Mutations in a minibinder against an Arthrobacter ABM domain-containing protein

The binder covered a surface of an ABM domain-containing protein from Arthrobacter that combined helices, strands and loops. This surface offered hydrophobic side chains, charged groups and backbone atoms available for hydrogen bonding.

Target sequence: MRSSCWSDVPLPRKKPKLILEHATLTIRPDGHEAFLAAFPQIRAHLVASRGCRSVDLYPSVDREDVYLLRVAWDTLEDHTEVFPGSEHGRAVLAELQDHVQSLDIVHFGGVPVSTSA

Starting sequence of the 93-residue minibinder: GLSPRERREALAFARFYLQILLAFIKNTIRYIREVARREGSRRAEEGAEEEVRAIFRVMRRLLRDFVRERGLDFEDFLQSPEYLDAMRAFLAQ

Backbone model:
């Protein structure tokens, strides 16, 4: 008997509503102070973006010039498709261009797992 | 047209934009492929590759629009070191 029914069903086919973006930003060695000075504008554009619910920036305590940008979105597509094509997204990327050496992005579902240890 | 300085600046910005777009989708593509690999069927693998192609279609459209807004020819950009190096690095991951 093929078990494709429960193999297809147990994993969600649709991405969860409410998405947490975790962007690890590595800032150029000479761009740290300028980046923090630009962040209020970056935050304002993110907050104004379609589907954005919150924006928080945290410095790394282990790696110099590294920050965590945490953004809550209504949907994954609001972040990955709408945002980069929008005027707000273009403005954020223009601000980041001069400061960010690299970044890595991971998305999480925004609803905590109630049984998580 | 663009002066040589303006062209260098536009290419640098287009390279950064591409790096951001690739960062947006990297882990999603890995996840889609991982799920299909665990299921192990031809249907699952074909479906995963269809989803990945759709993701790249969106990325390519966004990149094209961005590149053109900066005054660059998109087909020329696709042959540039900025594009090719970024894509090589991404595909090697």
């Amino acid at each position: 008997m093929r078990s494709s029914c429960w193999s297809d069903v147990p994993l969600p086919r649709k991405k969860p509503k409410l998405i947490l973006e975790h962007a690890t930003l590595t800032i150029r060695p000479d761009g740290h102070e300028a980046f923090l000075a630009a962040f209020p504008q970056i935050r304002a554009h993110l907050v104004a973006s379609r589907g954005c619910r919150s924006v928080d920036l945290y410095p790394s305590v282990d790696r110099e010039d590294v920050y965590l940008l945490r953004v809550a979105w209504d949907t994954l597509e609001d972040h990955t498709e709408v945002f980069p094509g929008s005027e707000h997204g273009r403005a954020v990327l223009a601000e980041l261009q001069d400061h960010v050496q690299s970044l890595d992005i991971v998305h999480f579902g925004g609803v905590p797992v109630s049984t998580s240890a | 047209g663009l002066s040589p300085r303006e062209r260098r600046e536009a290419l640098a910005f287009a390279r950064f934009y591409l790096q951001i777009l690739l960062a947006f989708i990297k882990n999603t593509i890995r996840y889609i492929r991982e799920v299909a690999r665990r299921e192990g069927s031809r249907r699952a693998e074909e479906g995963a590759e269809e989803e990945v192609r759709a993701i790249f279609r969106v990325m390519r459209r966004l990149l094209r629009d961005f590149v053109r807004e900066r005054g660059l020819d998109f087909e020329d950009f696709l042959q540039s070191p900025e594009y090719l190096d970024a894509m090589r690095a991404f595909l090697a991951q």

All structures and binding effects described here were computed, and none was measured.

In the starting model, the binder's first helix laid F13, F16, Y17 and I20 around target L93, and Y17, L21 and F24 against target P84. Binder K26 formed a salt bridge with target D104, and binder N27 hydrogen-bonded to the backbone of target I105. From the second helix, V58 met target E81, while F66 and E69 met target R90. Each variant was made from the running best, and its mutations were carried forward only if it ranked higher.

A23S was predicted to be deleterious. The alanine, on the first helix, had rested against target L103, whereas the serine lay against target I105. Binder N27 lost its hydrogen bond, and binder F16 and F24 lost contact with target L93 and F83, respectively. A hydroxyl among these hydrophobic side chains may have unsettled the helix.

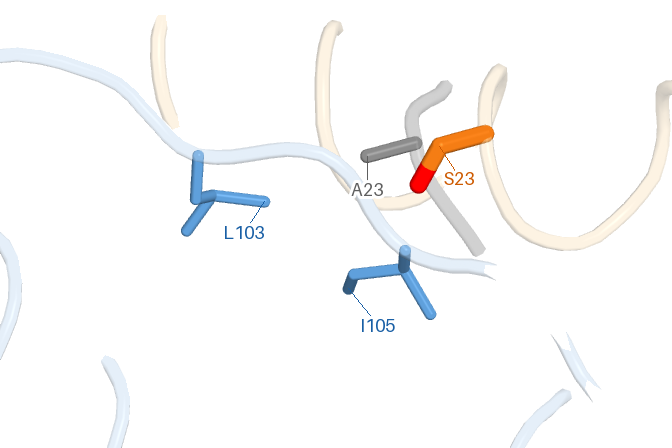
A23S is shown with the old side chain in gray, the new one in orange, and target L103 and I105 in blue. The close-ups each come from a single predicted structure, whose polar contacts are dashed; only those that persist from model to model count as bonds in the text.

With I20F/N27L, predicted affinity fell sharply. Binder I20 had bridged target L93 and L103, and leucine at 27 could not reproduce the asparagine's hydrogen bond. The variant could not be placed reliably on the target, so its contacts were unknown and neither mutation could be blamed alone.

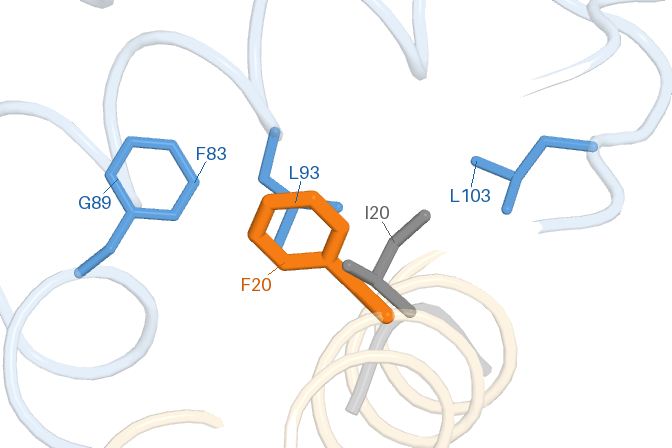
I20F is shown with target F83, G89, L93 and L103.

E39G was predicted to be neutral. Neither the glutamate nor the glycine at this first-helix position touched the target consistently, so removing the side chain apparently cost little.

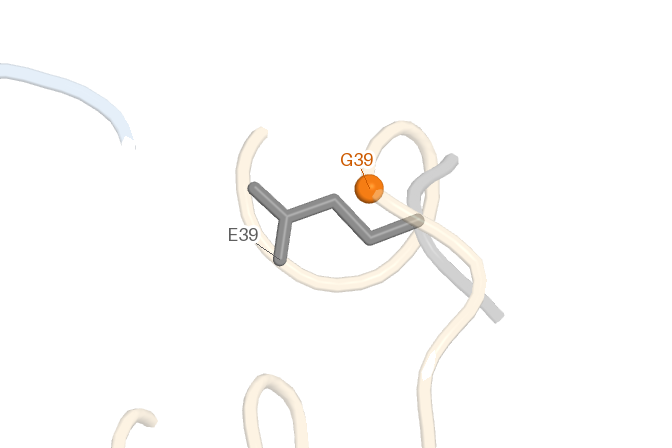
E39G is shown with the old binder laid onto the new pose and no target residue near enough to draw.

F13W made the modelled interface deteriorate greatly. Like the phenylalanine, the tryptophan lay against L93, A94 and Q97 on a target helix, so the contacts did not explain the loss. The larger ring may have fitted the same site less comfortably.

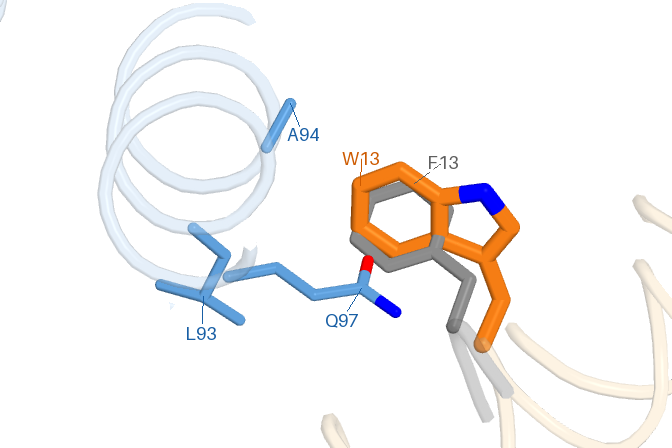
F13W is shown beside target L93, A94 and Q97.

N27V/E39Y was predicted to be strongly deleterious, and no dependable bound arrangement emerged. Valine at 27 could not offer a side-chain hydrogen bond to target I105, and its branching is generally unfavorable in helices. Binder position 39 had tolerated glycine, but that said little about a bulky tyrosine, so the cause remained unresolved.

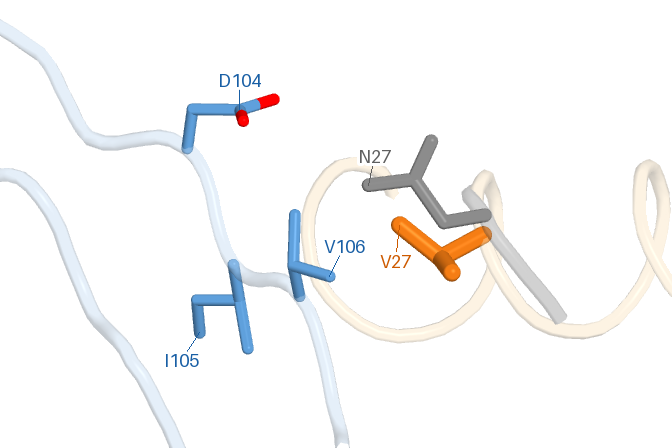
N27V is shown with target D104, I105 and V106, with the variant laid onto the earlier design's pose.

With F24A/G47E, predicted affinity rose, and this variant became the running best. Binder F24 had pressed against target H79, T80, F83, P84 and I105, whereas the alanine only grazed H79, T80, I105 and H107. Position 47, on the second helix, had no persistent contact before or after. Elsewhere, binder F66 reached target L93, and binder R70 no longer sat near the like charge of target R90. Removing a crowded ring may have let the binder settle better, although the two mutations were not tested separately.

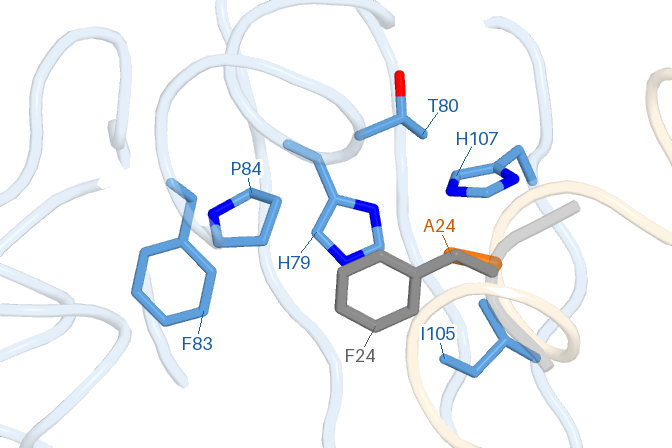
F24A is shown among target H79, T80, F83, P84, I105 and H107.

Y17L/A23Y caused a steep fall in predicted affinity and left the binder's placement uncertain. Binder Y17 had hydrogen-bonded to the backbone of target P84 while packing against P84 and L93, a dual role that leucine cannot fill. Binder A23, by then against target I105, may have had no room for tyrosine. Either change could have been responsible.

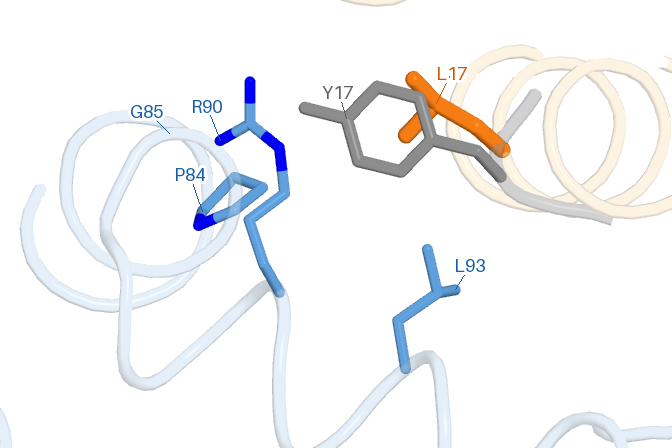
Y17L is shown with target P84, G85, R90 and L93, with the variant superimposed on the earlier design's pose.

With L62I/F66S, the modelled interface deteriorated severely. On the second helix, isoleucine at 62 kept the leucine's contact with target P84 and added target E81. Serine at 66 gave up the phenylalanine's packing against target R90 and L93, though binder E69 now leaned on R90. Loss of the aromatic cover seemed the likelier cause, but it was not isolated.

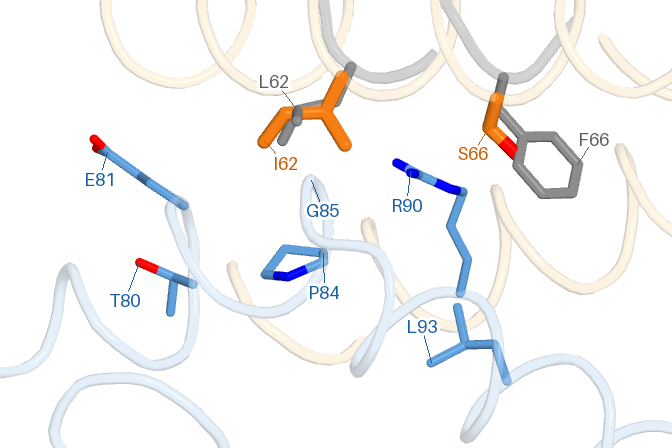
L62I/F66S is shown with target T80, E81, P84, G85, R90 and L93.

I25N was predicted to be beneficial and was carried forward. The isoleucine, on the first helix, had no lasting target contact, and the asparagine only brushed target T80. Meanwhile, binder Y31 lost a hydrogen bond to the backbone of target P12, and binder F66 drew away from target L93. These contacts did not account for the gain.

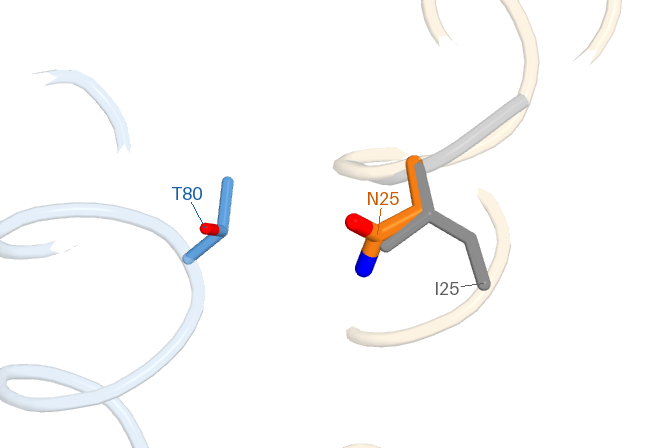
I25N is shown near target T80.

T28Y left predicted affinity about the same. The threonine, on the first helix, had scarcely reached target L76, while the tyrosine packed against both L76 and target K15. Extra contact here brought no evident advantage, and T28 stayed.

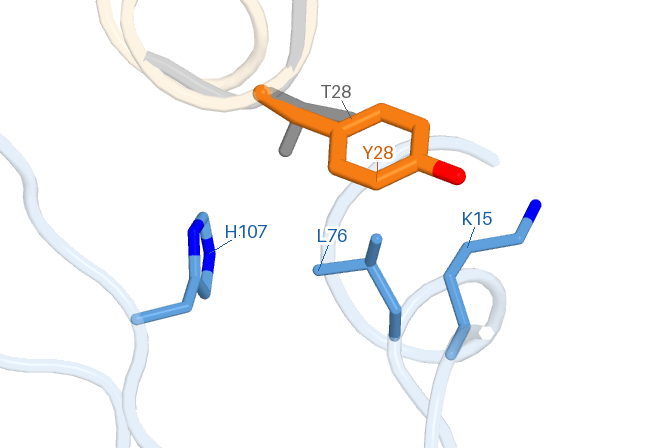
T28Y is shown with target K15, L76 and H107.

E51K was predicted to be neutral. Reversing this second-helix charge removed a salt bridge with target R13, and the lysine found no regular partner. The bridge presumably contributed little, as is common when water competes for charged groups.

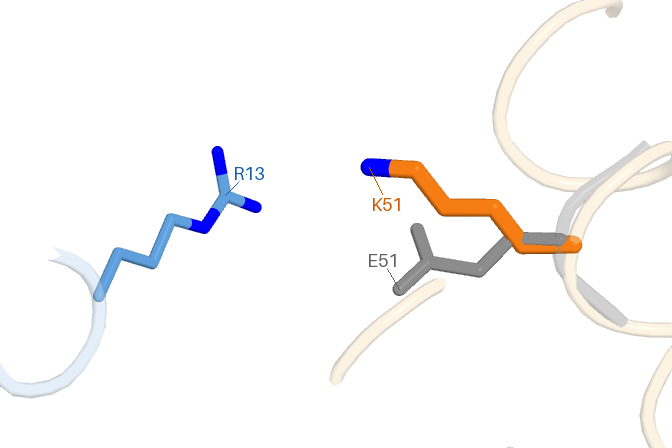
E51K is shown near target R13.

With F13D/N27E, the modelled interface was about as good as before. Aspartate at 13 traded the ring's packing on target L93, A94 and Q97 for a hydrogen bond to Q97. Glutamate at 27 lost the backbone hydrogen bond and only skimmed target I105 and V106. Neither original residue appeared indispensable in this background, although opposing effects could have cancelled. The result also cautioned against attributing the earlier losses with N27L and N27V solely to the missing hydrogen bond.

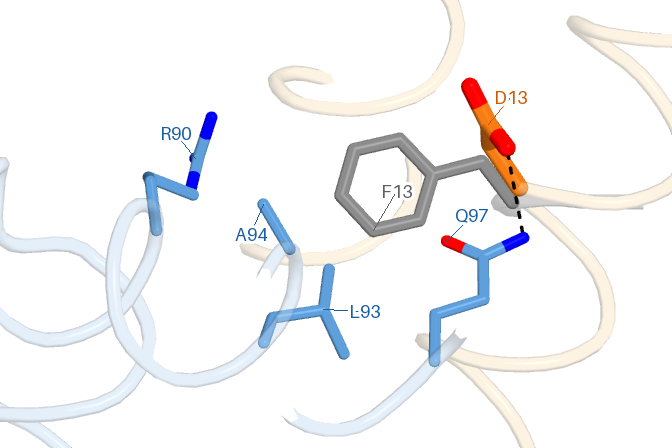
F13D is shown with target R90, L93, A94 and Q97.

Y31F/E47M made little difference to predicted affinity. Binder Y31 had rested on target L11 and binder E47 had lightly touched target R13, and neither replacement held a contact. This suggested that contacts near the target's N-terminus were dispensable, and hinted that G47E had been the lesser part of the earlier gain.

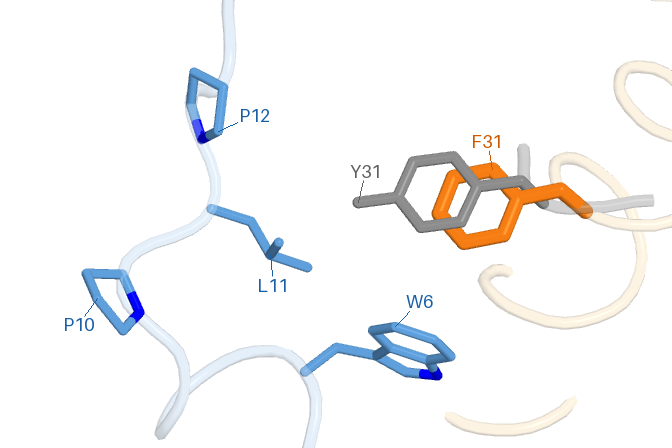
Y31F is shown with target W6, P10, L11 and P12.

F16L/V58L was predicted to be deleterious. Leucine at 16 still met target L93 and Q97 but lost target L96, while position 58 stayed against target E81. Target L93 also lost binder I20 and gained binder F66. Thinner hydrophobic packing along the first helix was a plausible cause, though V58L could have contributed.

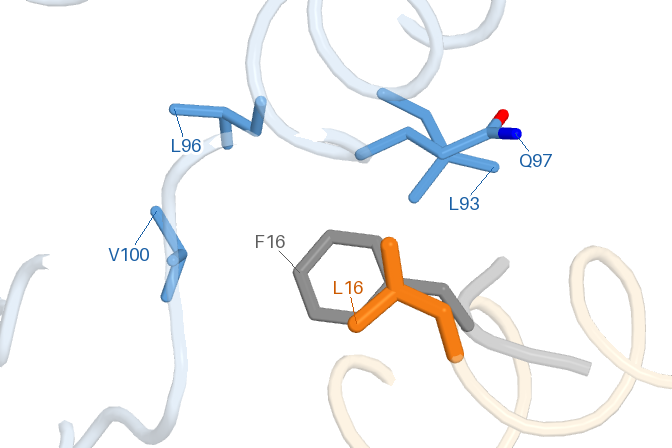
F16L is shown beside target L93, L96, Q97 and V100.

After V35R, predicted affinity was essentially unchanged. The valine, on the first helix, had lain against target R13, and the arginine made no stable contact. Once more, losing a contact with this N-terminal stretch seemed to matter little.

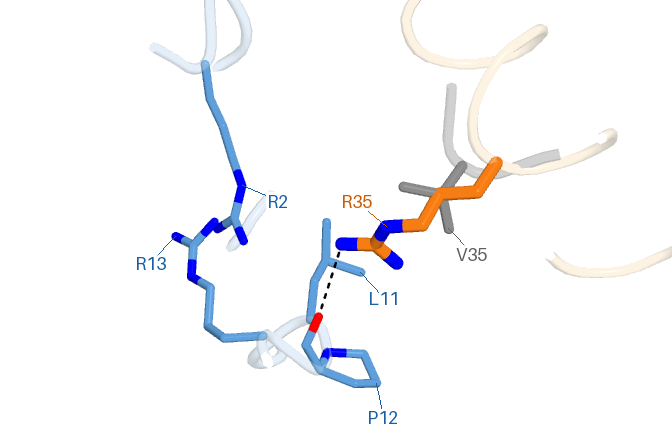
V35R is shown with target R2, L11, P12 and R13.

A12S/Y31F was predicted to be neutral. Alanine and serine at binder position 12 both made only glancing contact with target Q97, which probably left room for the hydroxyl. Phenylalanine at 31 again lost the tyrosine's contact with target L11 without an apparent penalty.

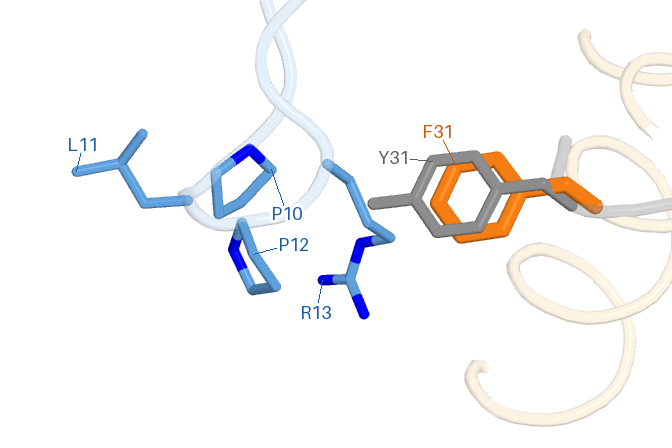
Y31F is shown with target P10, L11, P12 and R13.

With A48Y, the modelled interface neither improved nor deteriorated appreciably. The alanine, on the second helix, had just reached target R13. The tyrosine packed against target P12, and binder Y31 picked up R13. Adding contacts in this region seemed to matter as little as removing them.

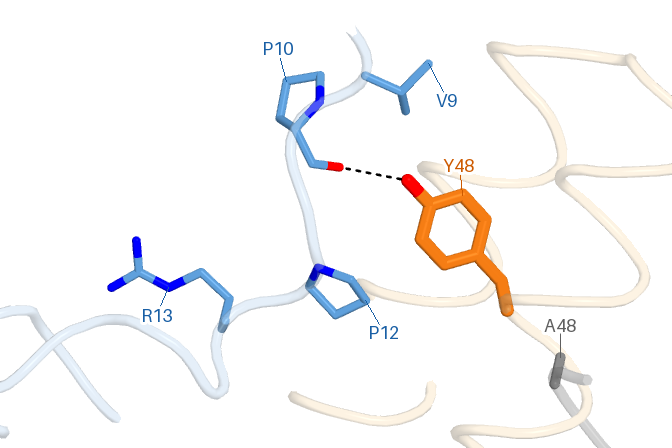
A48Y is shown with target V9, P10, P12 and R13.

With I20Y, the modelled interface improved, and the mutation was kept. The tyrosine retained the isoleucine's contacts with target L93 and L103, added target F83 and I105, and hydrogen-bonded to target H79. Binder F16 also gained target L103. The ring probably filled the space between the target's helices and strand while its hydroxyl found a polar partner. The earlier variant containing I20F had lacked that hydroxyl, carried N27L and still had the bulky F24 one turn away, any of which might explain its different fate.

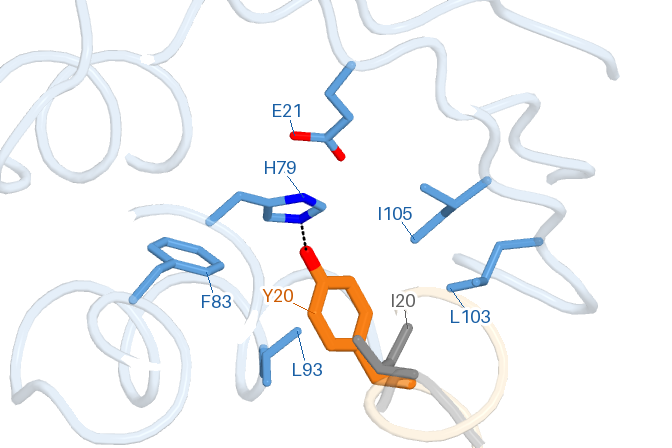
I20Y is shown among target E21, H79, F83, L93, L103 and I105.

The best design overall was I20Y/F24A/I25N/G47E. Its interface was modelled with confidence, and its predicted binding was far better than that of the starting design.

Final sequence: GLSPRERREALAFARFYLQYLLAANKNTIRYIREVARREGSRRAEEEAEEEVRAIFRVMRRLLRDFVRERGLDFEDFLQSPEYLDAMRAFLAQ

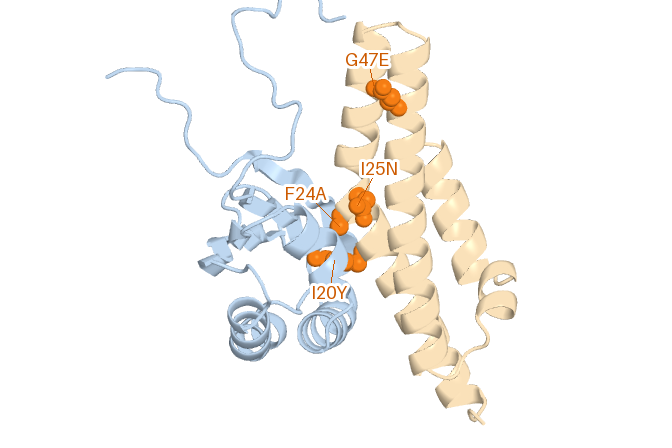
The final complex is shown with the target in pale blue, the binder in pale orange, and the side chains that differ from the start as orange spheres.

Taken together, the predictions favored a binder whose first helix covered the hydrophobic surface formed by target F83, P84, L93, L96, L103 and I105. The preferred arrangement had phenylalanine at 16, leucine at 21, and tyrosines at 17 and 20 that combined packing with hydrogen bonds to the target's P84 backbone and H79. It had small alanines at 23 and 24 and a polar asparagine at 25. Along the target strand, binder K26 paired with D104 and binder N27 bonded to the I105 backbone. On the second helix, the favored design set L62 against target P84, F66 and E69 against target R90, and V58 and R61 against target E81, although none of these was tested alone.

The predictions argued against tryptophan at binder position 13 and serine at 23. With less certainty, because the mutations came in pairs, they also disfavored smaller side chains at 16, 17 and 66, a bulky one at 23, and hydrophobic ones at 27. They gave little reward for contacts with the target's N-terminal stretch, and favored a well-fitted side chain, with a partner for its polar group, in the space between the target's helices and strand.